A methionine sat on the last helix of profilin, offering a greasy side chain amid charged neighbours. Beside it ran a beta strand, and just beyond the helix the chain ended in a tyrosine. This surface of the actin-binding protein was the target for a 74-residue minibinder. Every structure and every effect on binding described here was predicted by computer, and none was measured at the bench.

The target sequence: MDTKGEKQPAEVGTLVGKDRSSFFVNGLTLGGQKCSVIRDSMMQEGDFTMDLRTKSSCGAPTFNITVTLTTKTLVLLMGKEGIHGGTINKKCHEMASHLRRSQY

The starting binder: DEKETIKIIKDALRKFYEEEKKEGFNKIRVVFINEEEGGKYLIFYLDDKGNIKVIISDDPDEGLKEFREKIKNQ

Here is the predicted structure of the unmutated complex.
Amino acid sequence: MDTKGEKQPAEVGTLVGKDRSSFFVNGLTLGGQKCSVIRDSMMQEGDFTMDLRTKSSCGAPTFNITVTLTTKTLVLLMGKEGIHGGTINKKCHEMASHLRRSQY
Amino acid sequence: DEKETIKIIKDALRKFYEEEKKEGFNKIRVVFINEEEGGKYLIFYLDDKGNIKVIISDDPDEGLKEFREKIKNQ
Repeated sequence: MDTKGEKQPAEVGTLVGKDRSSFFVNGLTLGGQKCSVIRDSMMQEGDFTMDLRTKSSCGAPTFNITVTLTTKTLVLLMGKEGIHGGTINKKCHEMASHLRRSQY
Repeated sequence: DEKETIKIIKDALRKFYEEEKKEGFNKIRVVFINEEEGGKYLIFYLDDKGNIKVIISDDPDEGLKEFREKIKNQ
């Protein structure tokens, strides 16, 4: 249990949970969509982002996702097919900074 | 309160949309998950047309599932 005290929802709980290693081995899901964890800097001052990529089956496209946590929000930016993960990360970081300045 | 939170997040999404529009809009889908009073989660997303949509859920994992369903044909 973390900021809310009792039980967190399973998917969101994994993103913000204390265990920062198991998801590199097991992956995780978002809205039921299986994802690989590419990089985790959620606990790194000056960054606070986590990069994911959707898992594909049978040649379906993959999408890059960056996640960050602010005081009151969890921000997930998902690129359309072909959008580079670095672009998504930069935009997610900028949007989260904006929300933090607004006290969110 | 819920109305003020919705306004603030919508304004942030509109600002983000306008910046993306200048840089070649249609590249990124945005999902915000915000916990509101009473344990409800407000899930805001920006669709391909720049319209802000809100999903309200007791369980943000179910809200993310609904989001995924709404965007799969975009």

At the outset, the binder's first helix lay against profilin's Met95, Lys91 and Tyr104, while its second helix reached Pro9, Val12 and Gly31. Each mutation was made on the best design so far, which we'll call the reference.

We began with Asn34→Leu, in the binder's first strand, where the asparagine only grazed profilin's Lys72. Predicted affinity rose sharply, and this became the reference. The leucine itself just brushed Lys72 and Thr73. Elsewhere, binder Ile9, Ile28 and Val31 gained packing against target Thr73, Ile83 and Leu76, respectively, while binder Thr5 lost its hydrogen bond to Tyr104. Perhaps the nonpolar side chain helped the whole strand settle against the target.

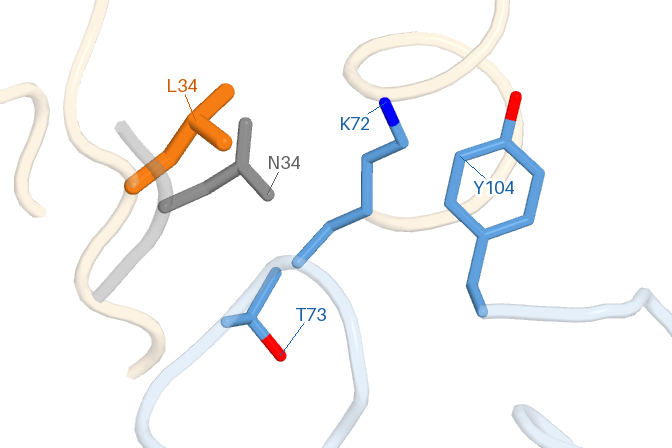
Asn34→Leu, with the old side chain in gray, the new one in orange, and target Lys72, Thr73 and Tyr104 in blue. The close-ups each come from a single predicted structure, whose polar contacts are dashed; a bond that most other predictions lack is treated as absent in the text.

Round two tried Ile71→Leu in the second helix, at a position with no lasting target contact in the reference. The design ranked worse. Leucine made no steady contact either, and although binder Thr5 gained hydrogen bonds to Tyr104, binder Val31 lost its packing on Leu76. The altered branching may have disturbed the binder's own core.

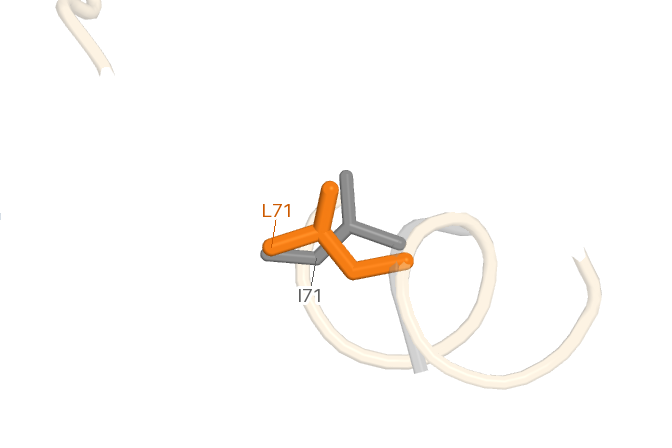
Ile71→Leu, with no target residue near enough to draw.

Next came Phe16→Leu, in the first helix, where the ring rested on profilin's Met95. The predicted loss was large. Leucine held no steady contact, the binder shifted, and its Ile28 came away from target Ile83. Being hydrophobic was apparently not enough without the ring's reach and broad face.

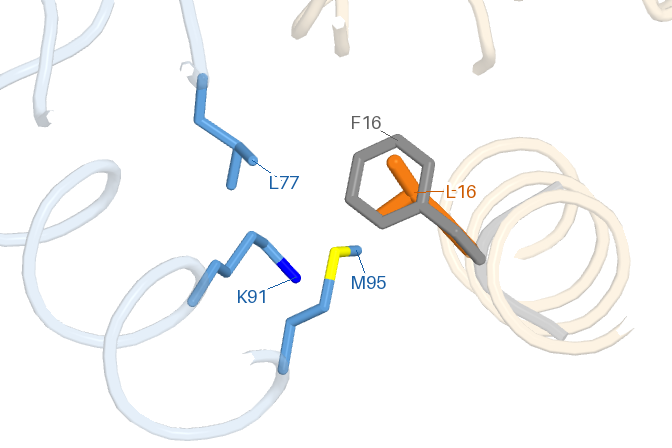
Phe16→Leu beside target Leu77, Lys91 and Met95.

Asp1→Trp replaced the binder's first residue, which formed a salt bridge with profilin's Lys72. The ranking hardly moved, so the reference stayed. Tryptophan found no stable partner, but binder Thr5 gained hydrogen bonds to Tyr104. Either that compensated, or a salt bridge at the chain's end was worth little.

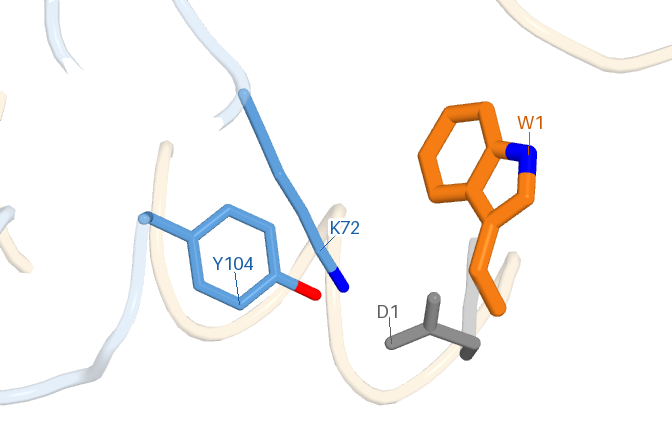
Asp1→Trp with target Lys72 and Tyr104.

In round five, Asp59→Ser changed a binder loop residue that had no regular partner on profilin. Predicted affinity held level. Serine found no partner either, suggesting that the interface had little use for this charge.

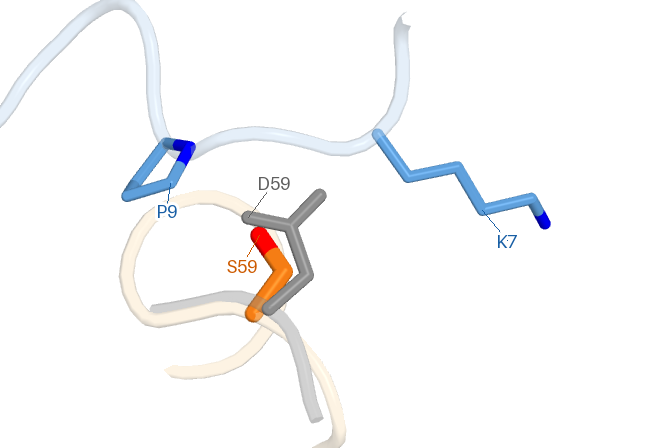
Asp59→Ser near target Lys7 and Pro9.

Phe16→Lys returned to the ring lying on target Met95. This design ranked far worse. Lysine still touched the methionine, and binder Val30 now did too, while binder Arg68 lost its packing on Gly31. A flexible, charged chain was probably a poor substitute for an aromatic face against sulfur, even with the contact preserved.

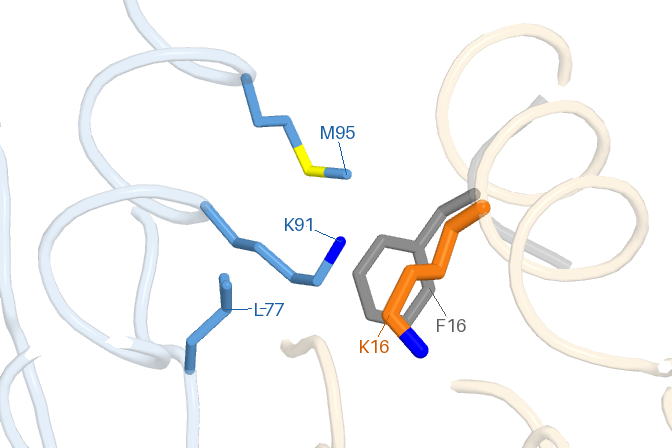
Phe16→Lys among target Leu77, Lys91 and Met95.

Val30→Tyr enlarged a first-strand residue that leaned on profilin's Leu77. The result was essentially a tie. Tyrosine kept Leu77 and reached Met95, and the first helix packed more widely, but binder Glu20 lost its salt bridge to Lys91 and Ile28 left target Ile83. The gains and losses may have cancelled.

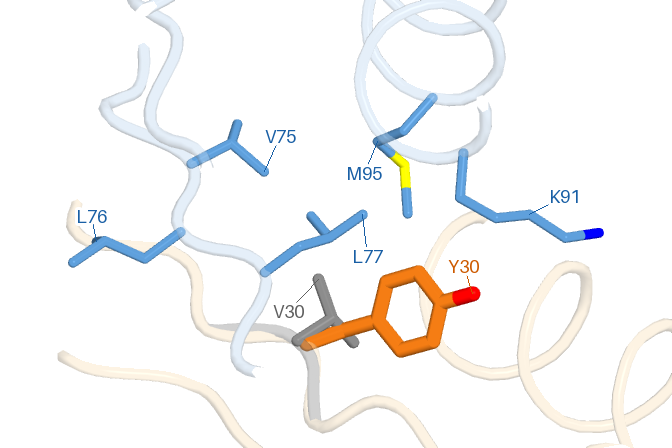
Val30→Tyr with target Val75, Leu76, Leu77, Lys91 and Met95.

At the start of the binder's second helix, Pro60→Ile replaced a proline nestled against profilin's Pro9 and Val12. Predicted affinity fell steeply. Isoleucine retained Val12 but lost Pro9. Proline suits a helix's first turn, and its compact ring plausibly both shaped that turn and fitted the target.

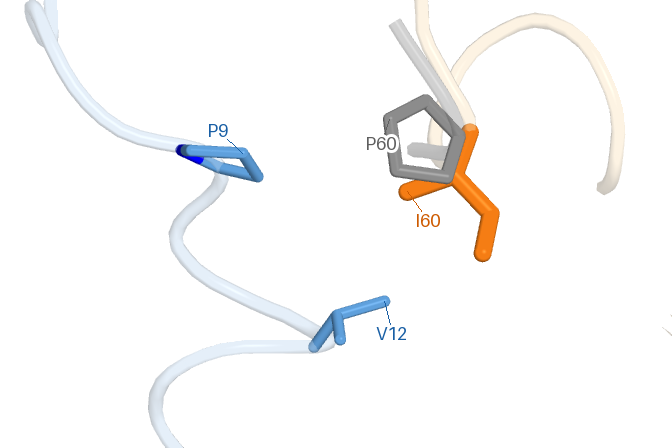
Pro60→Ile facing target Pro9 and Val12.

Round nine, Phe32→His, altered a first-strand ring that contacted target Val75, Met95 and Leu99. It ranked about the same. Histidine kept Val75 and Met95 but not Leu99, while binder Val30 picked up Met95 and binder Asp61 gained a hydrogen bond to Val12's backbone. A smaller, more polar ring seemed adequate here.

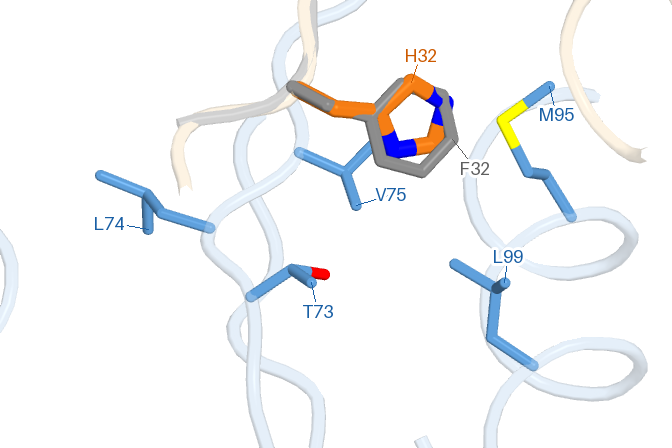
Phe32→His with target residues including Val75, Met95 and Leu99.

Thr5→Ser took a methyl group from a first-helix residue lying against profilin's Tyr104. This brought a predicted gain, and the reference now carried Thr5→Ser/Asn34→Leu. Serine stayed against the tyrosine. Binder Leu34 settled onto Lys72 and Asp61 hydrogen-bonded to the backbone of target Val12, though binder Ile9 left Thr73. The smaller side chain may have allowed a closer overall fit.

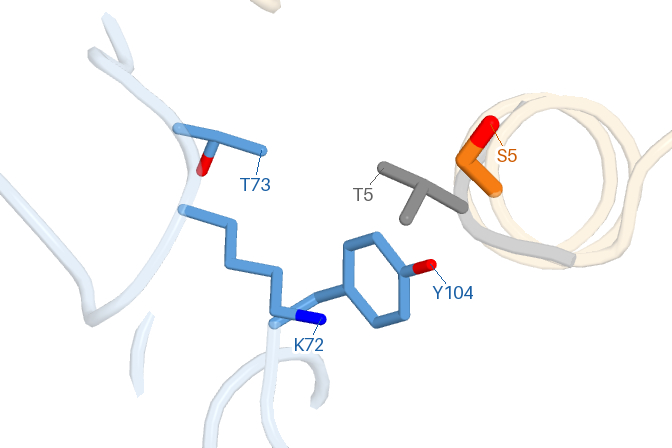
Thr5→Ser beside target Lys72, Thr73 and Tyr104.

In the binder's second strand, Tyr41→Trp changed a residue that only skimmed target Pro9. Predicted affinity fell. Tryptophan skimmed Val12 instead, and binder Ser5 gained a backbone hydrogen bond to Tyr104. These contacts did not explain the loss.

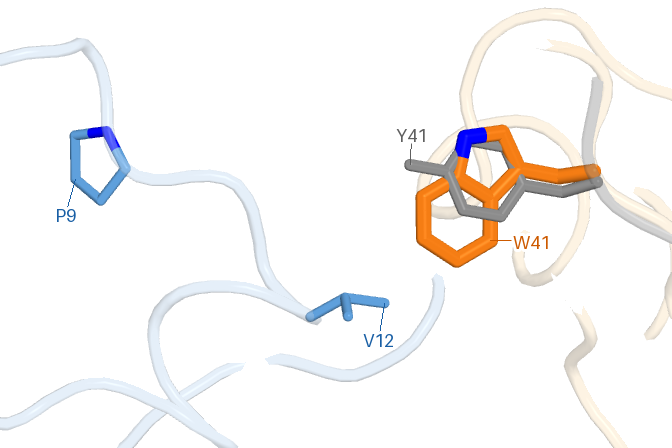
Tyr41→Trp near target Pro9 and Val12.

Lys65→Gln removed a charge from the second helix, where the lysine lay against profilin's Gly31. There was no appreciable change in rank. Glutamine kept that contact, although binder Glu20 stopped packing on Lys91. Covering the glycine apparently required no positive charge.

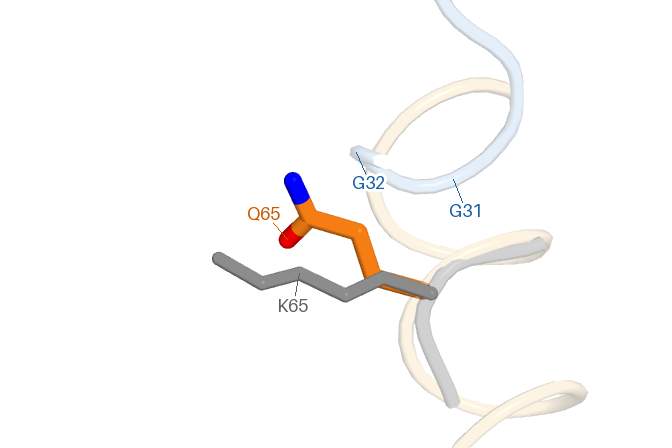
Lys65→Gln alongside target Gly31 and Gly32.

Then came Val31→Leu, at a first-strand residue that met target Leu76 through both packing and a hydrogen bond between backbones. The design came out level with the reference. Leucine preserved both interactions, so there seemed to be room for a longer aliphatic chain, but no reward for it.

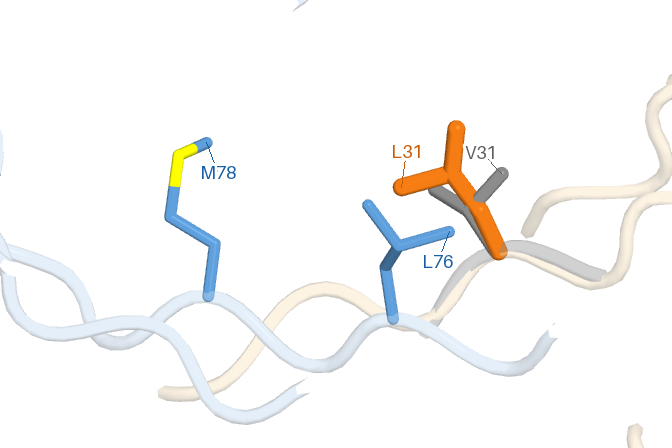
Val31→Leu opposite target Leu76 and Met78.

Phe16→Glu put an acid in place of the first-helix ring that covered profilin's Met95. A large predicted loss followed. Glutamate formed a salt bridge with Lys91 but abandoned Met95, the binder moved, and its Lys15 and Glu20 lost their packing on target His98 and Lys91. The new charge pair presumably could not repay the loss of the ring.

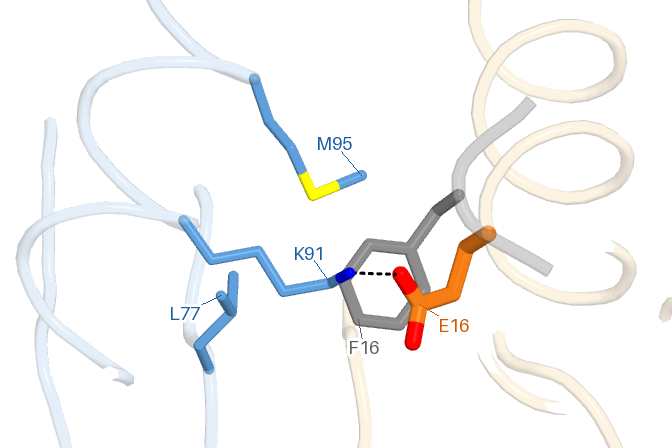
Phe16→Glu with target Leu77, Lys91 and Met95.

Asp61→Glu lengthened a second-helix acid that packed against profilin's Pro9 and Glu11 and hydrogen-bonded to the backbone of Ala10, Glu11 and Val12, despite Glu11's like charge. Predicted affinity was about unchanged, and the reference stood. Yet the binder was modelled in a different position, with Glu61 against target His98 and salt-bridged to Arg101. The tie therefore did not show that glutamate could do aspartate's job.

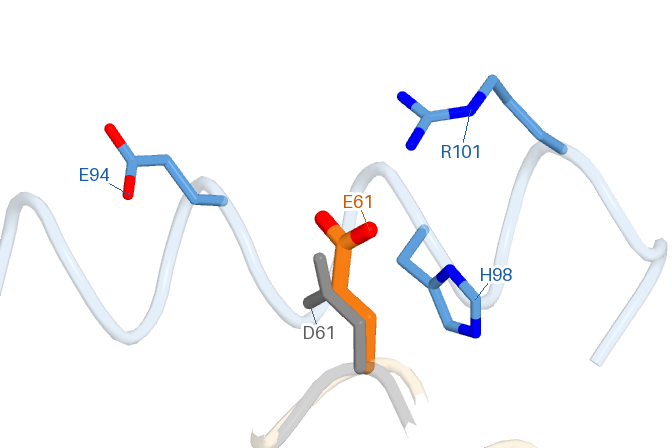
Asp61→Glu, with the old binder superimposed on the new pose, near target Glu94, His98 and Arg101.

Ile33→Leu changed a first-strand residue that paired its backbone with profilin's Leu74 and packed against both Leu74 and Leu76. It ranked worse. Leucine kept both interactions with Leu74 but lost Leu76, and binder Leu34 slipped off Lys72. Isoleucine's branch near the backbone likely suited the strand and helped it span both target leucines.

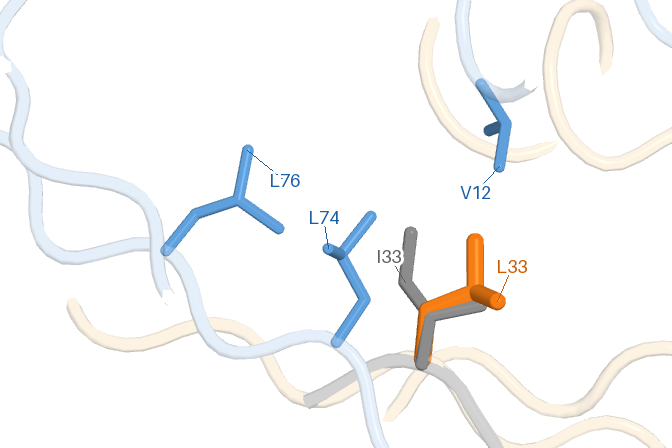
Ile33→Leu among target Val12, Leu74 and Leu76.

The best design overall was thus Thr5→Ser/Asn34→Leu, which ranked far better than the start and had a confidently predicted interface.

Its sequence: DEKESIKIIKDALRKFYEEEKKEGFNKIRVVFILEEEGGKYLIFYLDDKGNIKVIISDDPDEGLKEFREKIKNQ

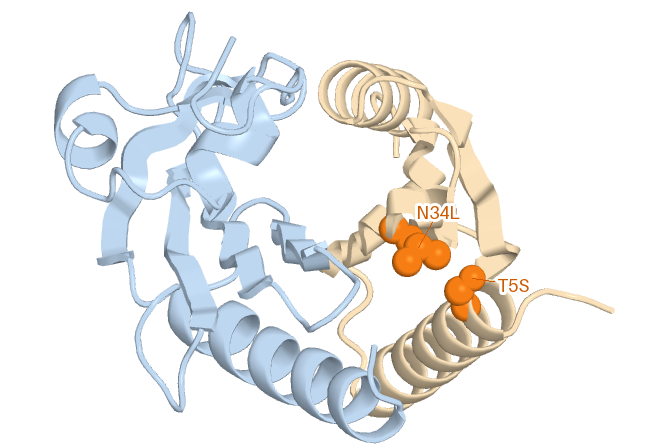
The whole final complex, with profilin in pale blue, the binder in pale orange, and the side chains of Thr5→Ser/Asn34→Leu as orange spheres.

So what did profilin want from a binder? The predictions favored a strand paired with its own, with binder Arg29, Val31 and Ile33 bonded to the backbone of target Met78, Leu76 and Leu74, and helices covering the neighbouring surfaces. They favored phenylalanine at binder position 16 against Met95, proline at 60 against Pro9 and Val12, and isoleucine at 33 across the two leucines. The gains came from a nonpolar leucine at 34 and a small serine at 5, both apparently acting through the wider fit. Aspartate at 61 supplied hydrogen bonds to the target's backbone, and binder Glu20 and Glu23, never varied, paired with Lys91.

Binder positions 1, 30, 31, 32, 59 and 65 each tolerated the one replacement tried, without benefit. The predictions argued against leucine at 33 or 71 and tryptophan at 41, and most strongly against trading Pro60 for isoleucine or the Phe16 ring for an aliphatic or charged side chain.